# Designing a minibinder against a PIN domain protein

The target is a PIN domain-containing protein from Hyphomicrobiales, possibly one domain of it.

Target sequence: MTLIGLDANILLRAMLNDDTAQSPMAKNLLSSLGPERPGYIGVSVVLEIFWVLKRRYRVPKNEIADVFDAYLTIEHIEFESFDAIKRALSQFREEAVDFPDVLLAERNRADGCEMTMTFDQNAARRVNWMELLQ

Starting binder: MKLPADLMIDVKWLLVFPNNEEYVDEHIEILEKFAKAVSPKDPDIKKLRKLVKKLKKGKGDKKTFDEALDHMKKVIRRLRN

This is the structural model for those sequences.
Amino acid sequence: MTLIGLDANILLRAMLNDDTAQSPMAKNLLSSLGPERPGYIGVSVVLEIFWVLKRRYRVPKNEIADVFDAYLTIEHIEFESFDAIKRALSQFREEAVDFPDVLLAERNRADGCEMTMTFDQNAARRVNWMELLQ
Amino acid sequence: MKLPADLMIDVKWLLVFPNNEEYVDEHIEILEKFAKAVSPKDPDIKKLRKLVKKLKKGKGDKKTFDEALDHMKKVIRRLRN
Repeated sequence: MTLIGLDANILLRAMLNDDTAQSPMAKNLLSSLGPERPGYIGVSVVLEIFWVLKRRYRVPKNEIADVFDAYLTIEHIEFESFDAIKRALSQFREEAVDFPDVLLAERNRADGCEMTMTFDQNAARRVNWMELLQ
Repeated sequence: MKLPADLMIDVKWLLVFPNNEEYVDEHIEILEKFAKAVSPKDPDIKKLRKLVKKLKKGKGDKKTFDEALDHMKKVIRRLRN
């Protein structure tokens, strides 16, 4: 099994179908992935896609979460911190929190951190495993 | 359950641009393909298939499309688990 790393631009070209040359190439790459050659999506790429959808495309919160749910169902793609992403998506939908904050806290917790310290009062109140530094 | 990449690429495109009237026919086709890829016993799939049939006959409106989209979203959320 040989993992193939996927850059955010590959995923965005495929998903947004916004480039007549590169979007078909990106789609072909993703369709070519298999059990012996799966794709890999790191957390930095997840966050970049989140930022693009939120800031550039102004996609509403629940629709961003729906897009990431769909990413998590694709055959032959592995994710860095898969379980942390799933837990972060659930919190993102249900609480007035931002996805990067909940993902950070969930990843730190899974890595053995007791809490993630923050100066952000809203995050400390609402994000599991975050604590306000006072 | 995991789904084929070519289908889910189109699904994500639909999720990002659901209101673009230029692509209504493509959107309906994606909903149909999605419904065929998942178990027909799922209650949201049963409803999705009925709504797609209505849309393909030209008897649905935007409310019908939005309801179909919502059923697909519910199925995806369950499949993610």

All structures and binding effects here come from computation rather than measurement.

## The interface rim, helix 4 and the N-terminal loop

Round 1 takes the starting binder as the parent, meaning the best design so far, and makes p.Asp6Asn. Binder Asp6, in helix 1, only grazes target Ser31. On a quick pass, the prediction looks binding-neutral. Asn6 is just as peripheral, so the charge here probably matters little. The parent stays.

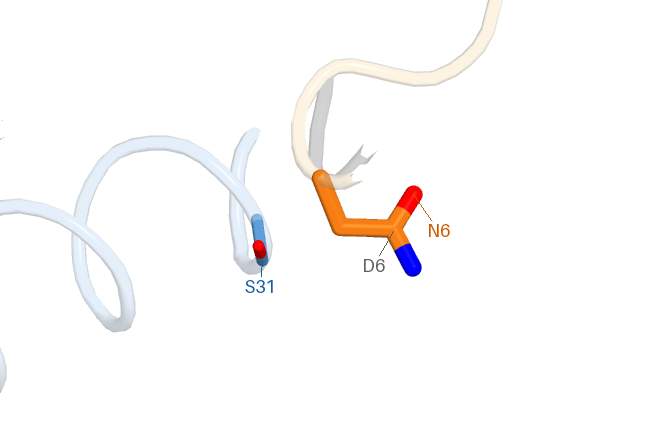
The edit p.Asp6Asn beside target Ser31, with the old side chain in gray, the new one in orange and the target's residues in blue. In every panel, a dashed line is a polar contact in that particular model; a bond that most other predictions lack is treated as absent in the text.

Round 2 makes p.Ile76Val in helix 4, where the isoleucine rests against target Asp69 and Ala70. Predicted affinity turns out much lower. The variant cannot be placed reliably on the target, so there are no new contacts to read. Valine is one carbon smaller and may fall short of the target helix.

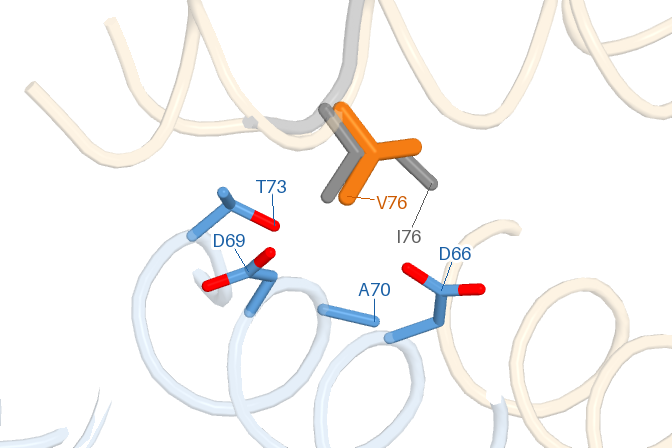
The edit p.Ile76Val with target Asp66, Asp69, Ala70 and Thr73.

Round 3 makes p.Leu3Val in the N-terminal loop, where the leucine's backbone hydrogen-bonds to the backbone of target Thr73 and Glu75. Modelled against the target, the variant shows a large loss in affinity, and no dependable bound arrangement emerges. Valine branches close to the main chain and might disturb this pairing, but that is conjecture.

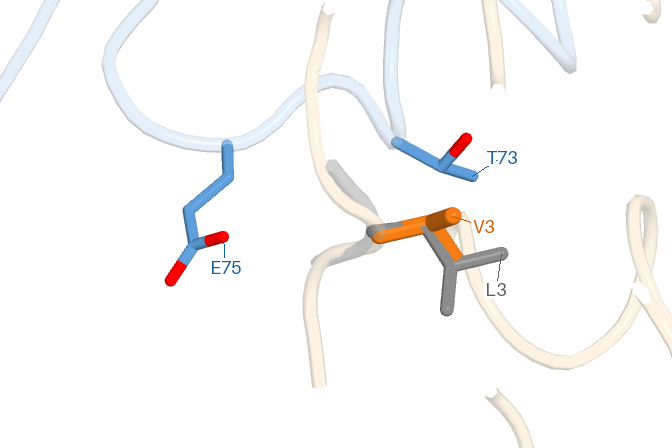
The edit p.Leu3Val with target Thr73 and Glu75.

## The hydrophobic face of helix 1

Round 4 makes p.Leu15Phe, replacing a leucine that lies against target Asp66 and Val67. In the prediction, this seems to help binding. Phe15 keeps the same partners, and its broad ring may cover them more fully. Elsewhere, binder Ala5 now meets target Leu30, while binder Val16 leaves target Met15 and binder Arg80 loses its hydrogen bond to the backbone of target Lys86. This variant becomes the parent.

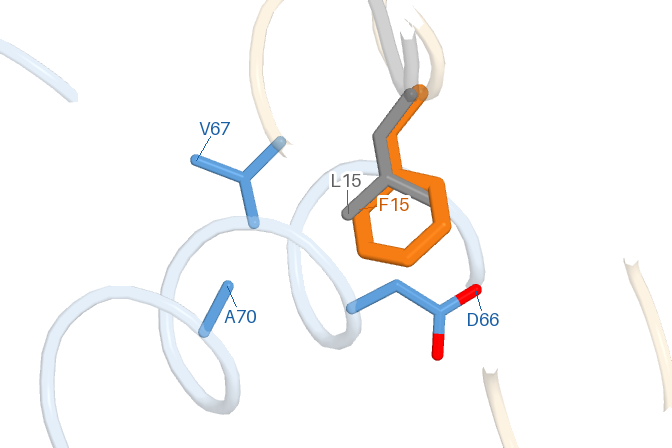
The edit p.Leu15Phe with target Asp66, Val67 and Ala70.

Round 5 makes p.Trp13Met, where the tryptophan covers target Met15 and Leu16. Computed affinity comes out lower. Met13 only skims those residues and target Asn17, suggesting that a slim, flexible chain cannot replace the wide indole surface. The edit is dropped.

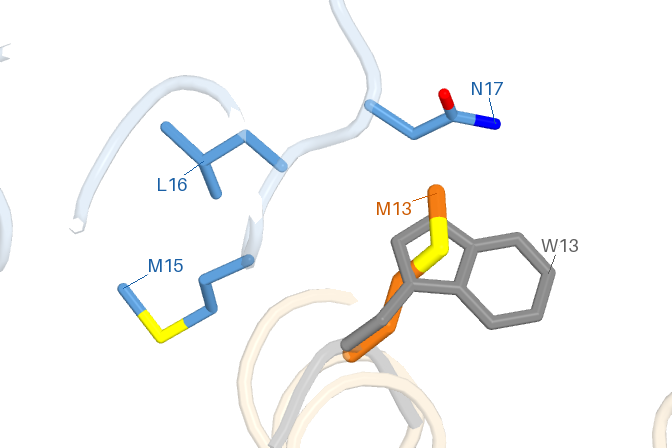
The edit p.Trp13Met with target Met15, Leu16 and Asn17.

## Along the target from Asp69 to Glu75

Round 6 makes p.Ile76Arg, again replacing the isoleucine on target Asp69 and Ala70. The modelled variant suffers a large loss in affinity and has no trustworthy placement. Although acidic target residues lie nearby, a long, charged side chain may be hard to accommodate against Ala70.

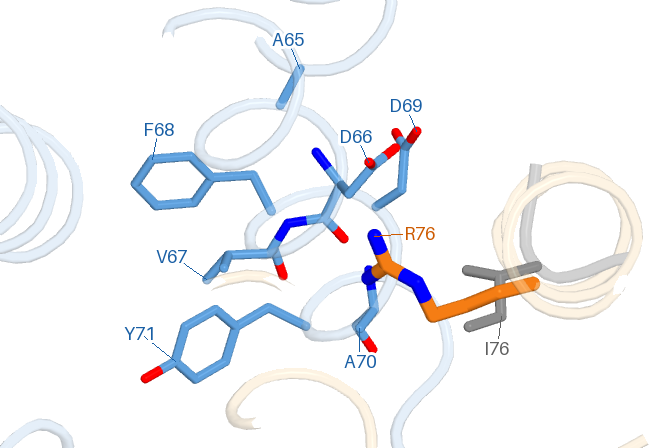
The edit p.Ile76Arg, laid onto the parent's pose, with target residues Ala65 through Tyr71.

Round 7 makes p.Lys2Arg. Binder Lys2 hydrogen-bonds to the backbone of target Leu72 and lies along target Thr73, Ile74 and Glu75. The edit seems to hurt predicted binding badly. Arg2 retains the charge and all these contacts, so they do not explain the loss.

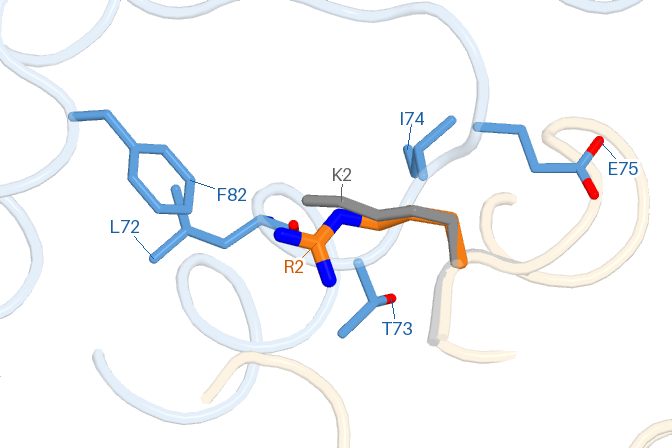
The edit p.Lys2Arg with target Leu72, Thr73, Ile74, Glu75 and Phe82.

Round 8 combines p.Lys2Arg + p.Asp6Asn, changing the lysine along target Leu72 to Glu75 and the aspartate near target Ser31. Expected affinity turns out much lower. Both new residues keep the old contacts, while binder Trp13 loses target Leu16. Given the single edits, the arginine is the likely cause.

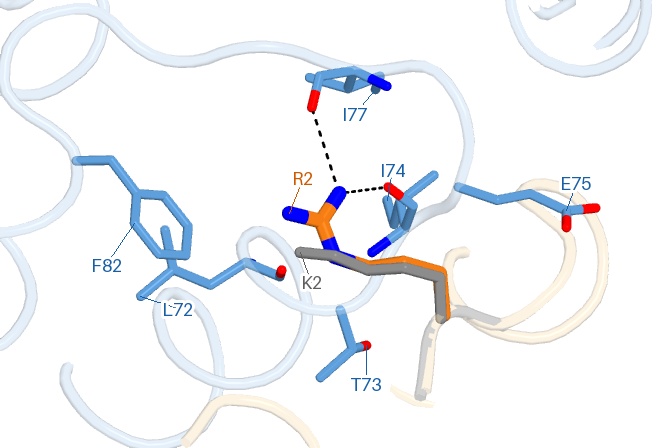
The edit p.Lys2Arg with target Leu72 through Glu75, Ile77 and Phe82.

Round 9 makes p.Leu79Tyr in helix 4, where the leucine just brushes target Thr73. Set against the target, the variant gives a predicted loss in affinity. Tyr79 has the same marginal contact, so the larger ring gains no partner, and the reason for the decline is unclear.

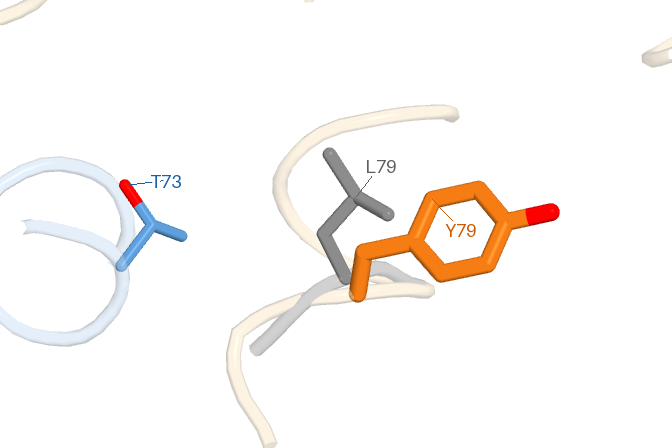
The edit p.Leu79Tyr with target Thr73.

Round 10 makes p.Lys2Ser, shortening the residue that spans target Leu72 to Glu75. The computation suggests that this greatly weakens binding. Ser2 touches only Glu75, and the hydrogen bond to Leu72 is gone. Reach probably matters, although the arginine result shows that length is not enough. The parent still carries only p.Leu15Phe.

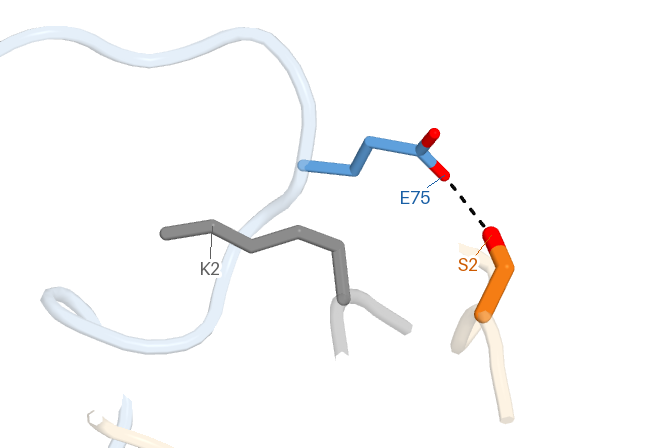
The edit p.Lys2Ser beside target Glu75, with the parent laid onto the new pose.

## Helix 1 near target Leu30 and Ser31

Round 11 makes p.Ala5Ser + p.Ile9Leu. Binder Ala5 touches target Leu30, and binder Ile9 sits against target Ala14, Lys27 and Leu30. Predicted affinity ends up lower. Ser5 keeps its contact and adds a hydrogen bond to the Leu30 backbone, while Leu9 trades Lys27 for target Met15. Stripping water from a hydroxyl or reshaping a hydrophobic side chain could each be costly, and neither edit can be singled out.

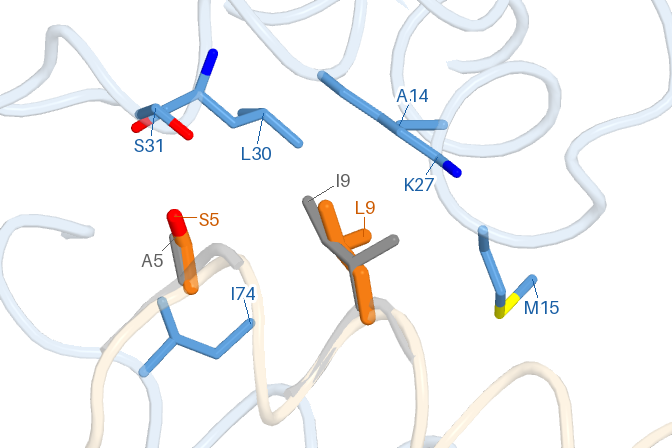
The edits p.Ala5Ser + p.Ile9Leu with target Ala14, Met15, Lys27, Leu30, Ser31 and Ile74.

Round 12 repeats p.Asp6Asn, at the fringe beside target Ser31, now on the Phe15 parent. The modelled variant shows essentially no change in affinity. Asn6 again makes only glancing contact, and the parent is retained.

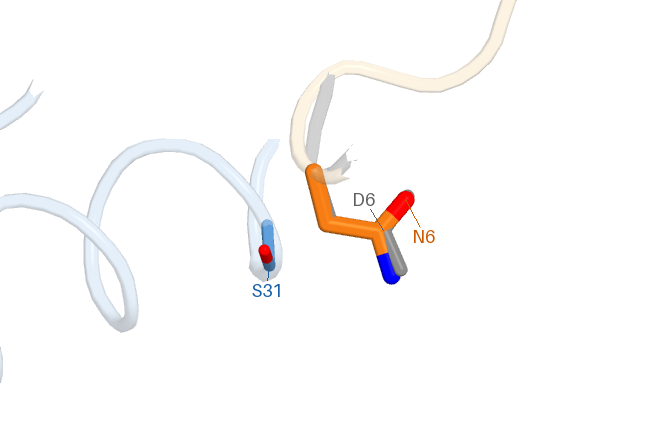
The edit p.Asp6Asn with target Ser31.

## Around target Val67, Ala70 and Tyr71

Round 13 makes p.Lys12Gln + p.Ile76Tyr. Binder Lys12, in helix 1, lies among target Met15, Val67, Ala70 and Tyr71, and binder Ile76 meets target Asp69 and Ala70. The pair appears to hurt predicted binding.

Both positions keep their partners. Gln12 adds a hydrogen bond to the target backbone at Val67, and Tyr76 bonds to it at Asp66 and Ala70 while also leaning on Asp66. The backbone of binder Asn81 gains a bond to target Lys86. New hydrogen bonds may not repay the cost of burying polar groups, though the two edits' effects cannot be separated.

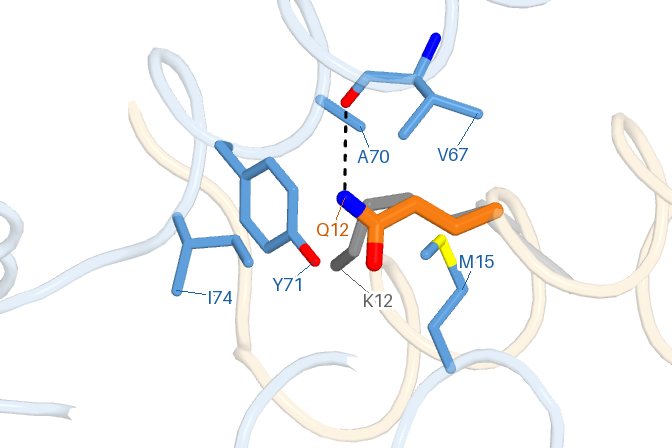
The edit p.Lys12Gln with target Met15, Val67, Ala70, Tyr71 and Ile74.

Round 14 makes p.Lys2Arg + p.Lys12Arg, replacing the lysine along target Leu72 to Glu75 and the one among target Met15, Val67, Ala70 and Tyr71. Computed affinity turns out far lower. Arg2 adds hydrogen bonds to the backbone of target Ile74 and Ile77, while Arg12 loses Met15. Binder Phe17 also leaves target Tyr57, and binder Lys73 loses its salt bridge to target Glu63. Since p.Lys2Arg alone is very costly, this says little about Arg12.

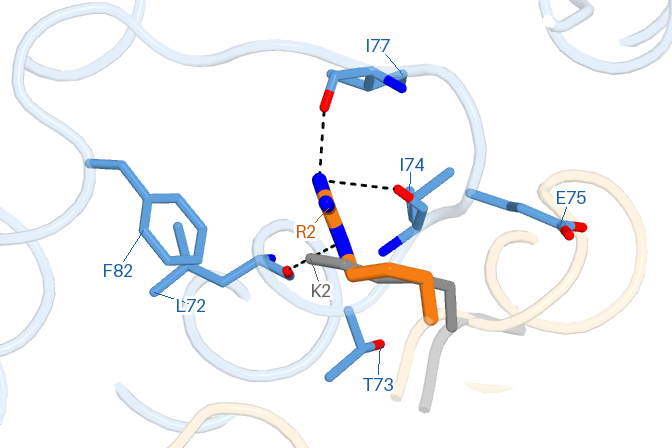
The edit p.Lys2Arg with target Leu72, Thr73, Ile74, Glu75, Ile77 and Phe82.

Round 15 makes p.Asp6Asn + p.Lys12Ala. The aspartate grazes target Ser31, and the lysine occupies the patch formed by target Met15, Val67, Ala70 and Tyr71. Modelled against the target, the variant shows a large gain in affinity.

Ala12 touches just Met15 and Tyr71, while binder Ile9 gives up target Lys27 and gains target Met15, Tyr71 and Ile74. Binder Trp13 loses target Leu16, and binder Ile76 loses target Ala70. Because p.Asp6Asn alone is about neutral on this parent, the alanine probably accounts for the gain. It plausibly removes a bulky, charged group from a largely nonpolar site and lets Ile9 settle in. Both edits pass into the new parent.

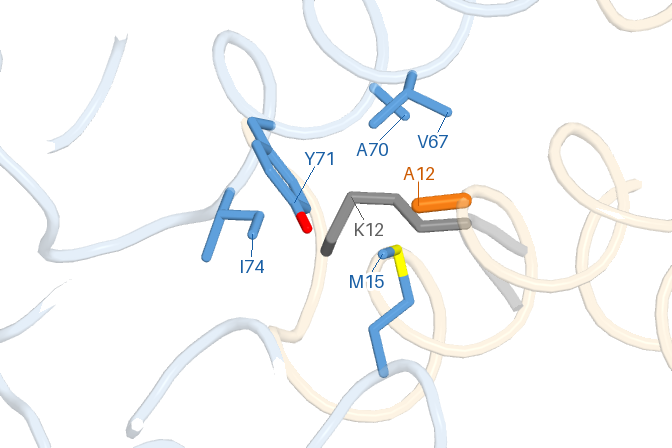
The edit p.Lys12Ala with target Met15, Val67, Ala70, Tyr71 and Ile74.

Round 16 makes p.Val11Glu in helix 1, where the valine scarcely reaches target Ala70. In the prediction, this seems to hurt binding severely. Glu11 has no consistent target partner, and binder Ala12 loses target Tyr71, although binder Pro4 and Ile76 pick up target Glu75 and Ala70, respectively. A negative charge may be unwelcome near this acidic target helix, but the contacts do not establish that. The edit is dropped.

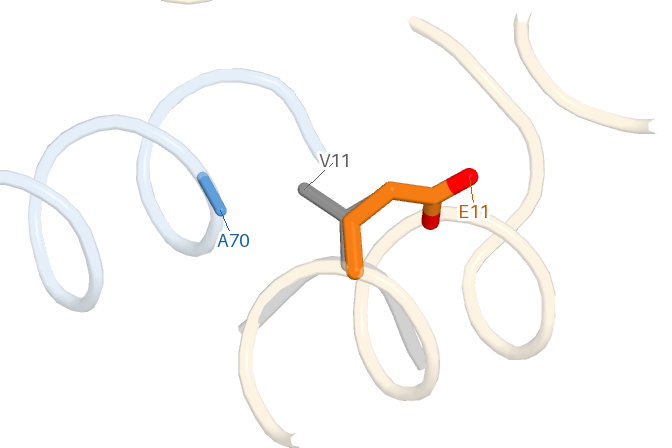
The edit p.Val11Glu with target Ala70.

## The whole interface

The best design is that of round 15, p.Asp6Asn + p.Lys12Ala + p.Leu15Phe. It is predicted to bind far better than the starting binder, and its interface is modelled with confidence.

Final sequence: MKLPANLMIDVAWLFVFPNNEEYVDEHIEILEKFAKAVSPKDPDIKKLRKLVKKLKKGKGDKKTFDEALDHMKKVIRRLRN

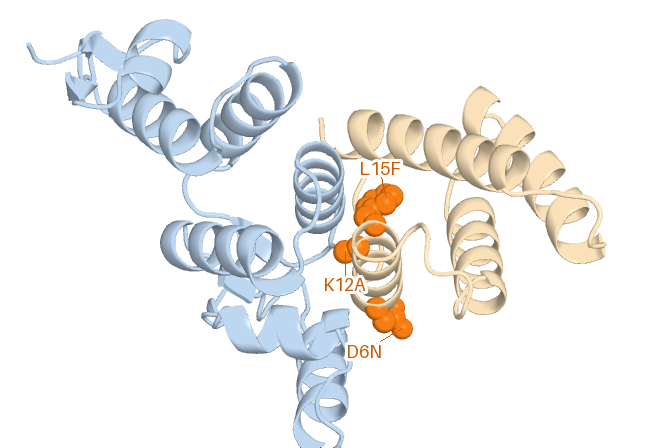
The final complex, with the target in pale blue, the binder in pale orange and the side chains that differ from the start as orange spheres.

The predictions favor a nonpolar face on binder helix 1, with each side chain sized to its site. That means a small alanine at 12, aromatic rings at 13 and 15, and Met8 and Ile9 against the target's hydrophobic surface around Ile74. Binder Ala5, Val16 and Phe17 extend this face, while position 6 accepts either aspartate or asparagine.

They also favor keeping binder Lys2 and Leu3 along target Leu72 to Glu75, and isoleucine at binder position 76. In helix 4, Lys73 forms salt bridges with target Glu63 and Asp66, and Arg80 with target Asp69, though neither position is varied here.

The changes to avoid are arginine or serine at binder position 2, valine at 3, glutamate at 11, methionine at 13, valine or arginine at 76, and tyrosine at 79. In these models, the gains accompany changes in nonpolar packing, while the variants that add hydrogen bonds all fare worse than their parent.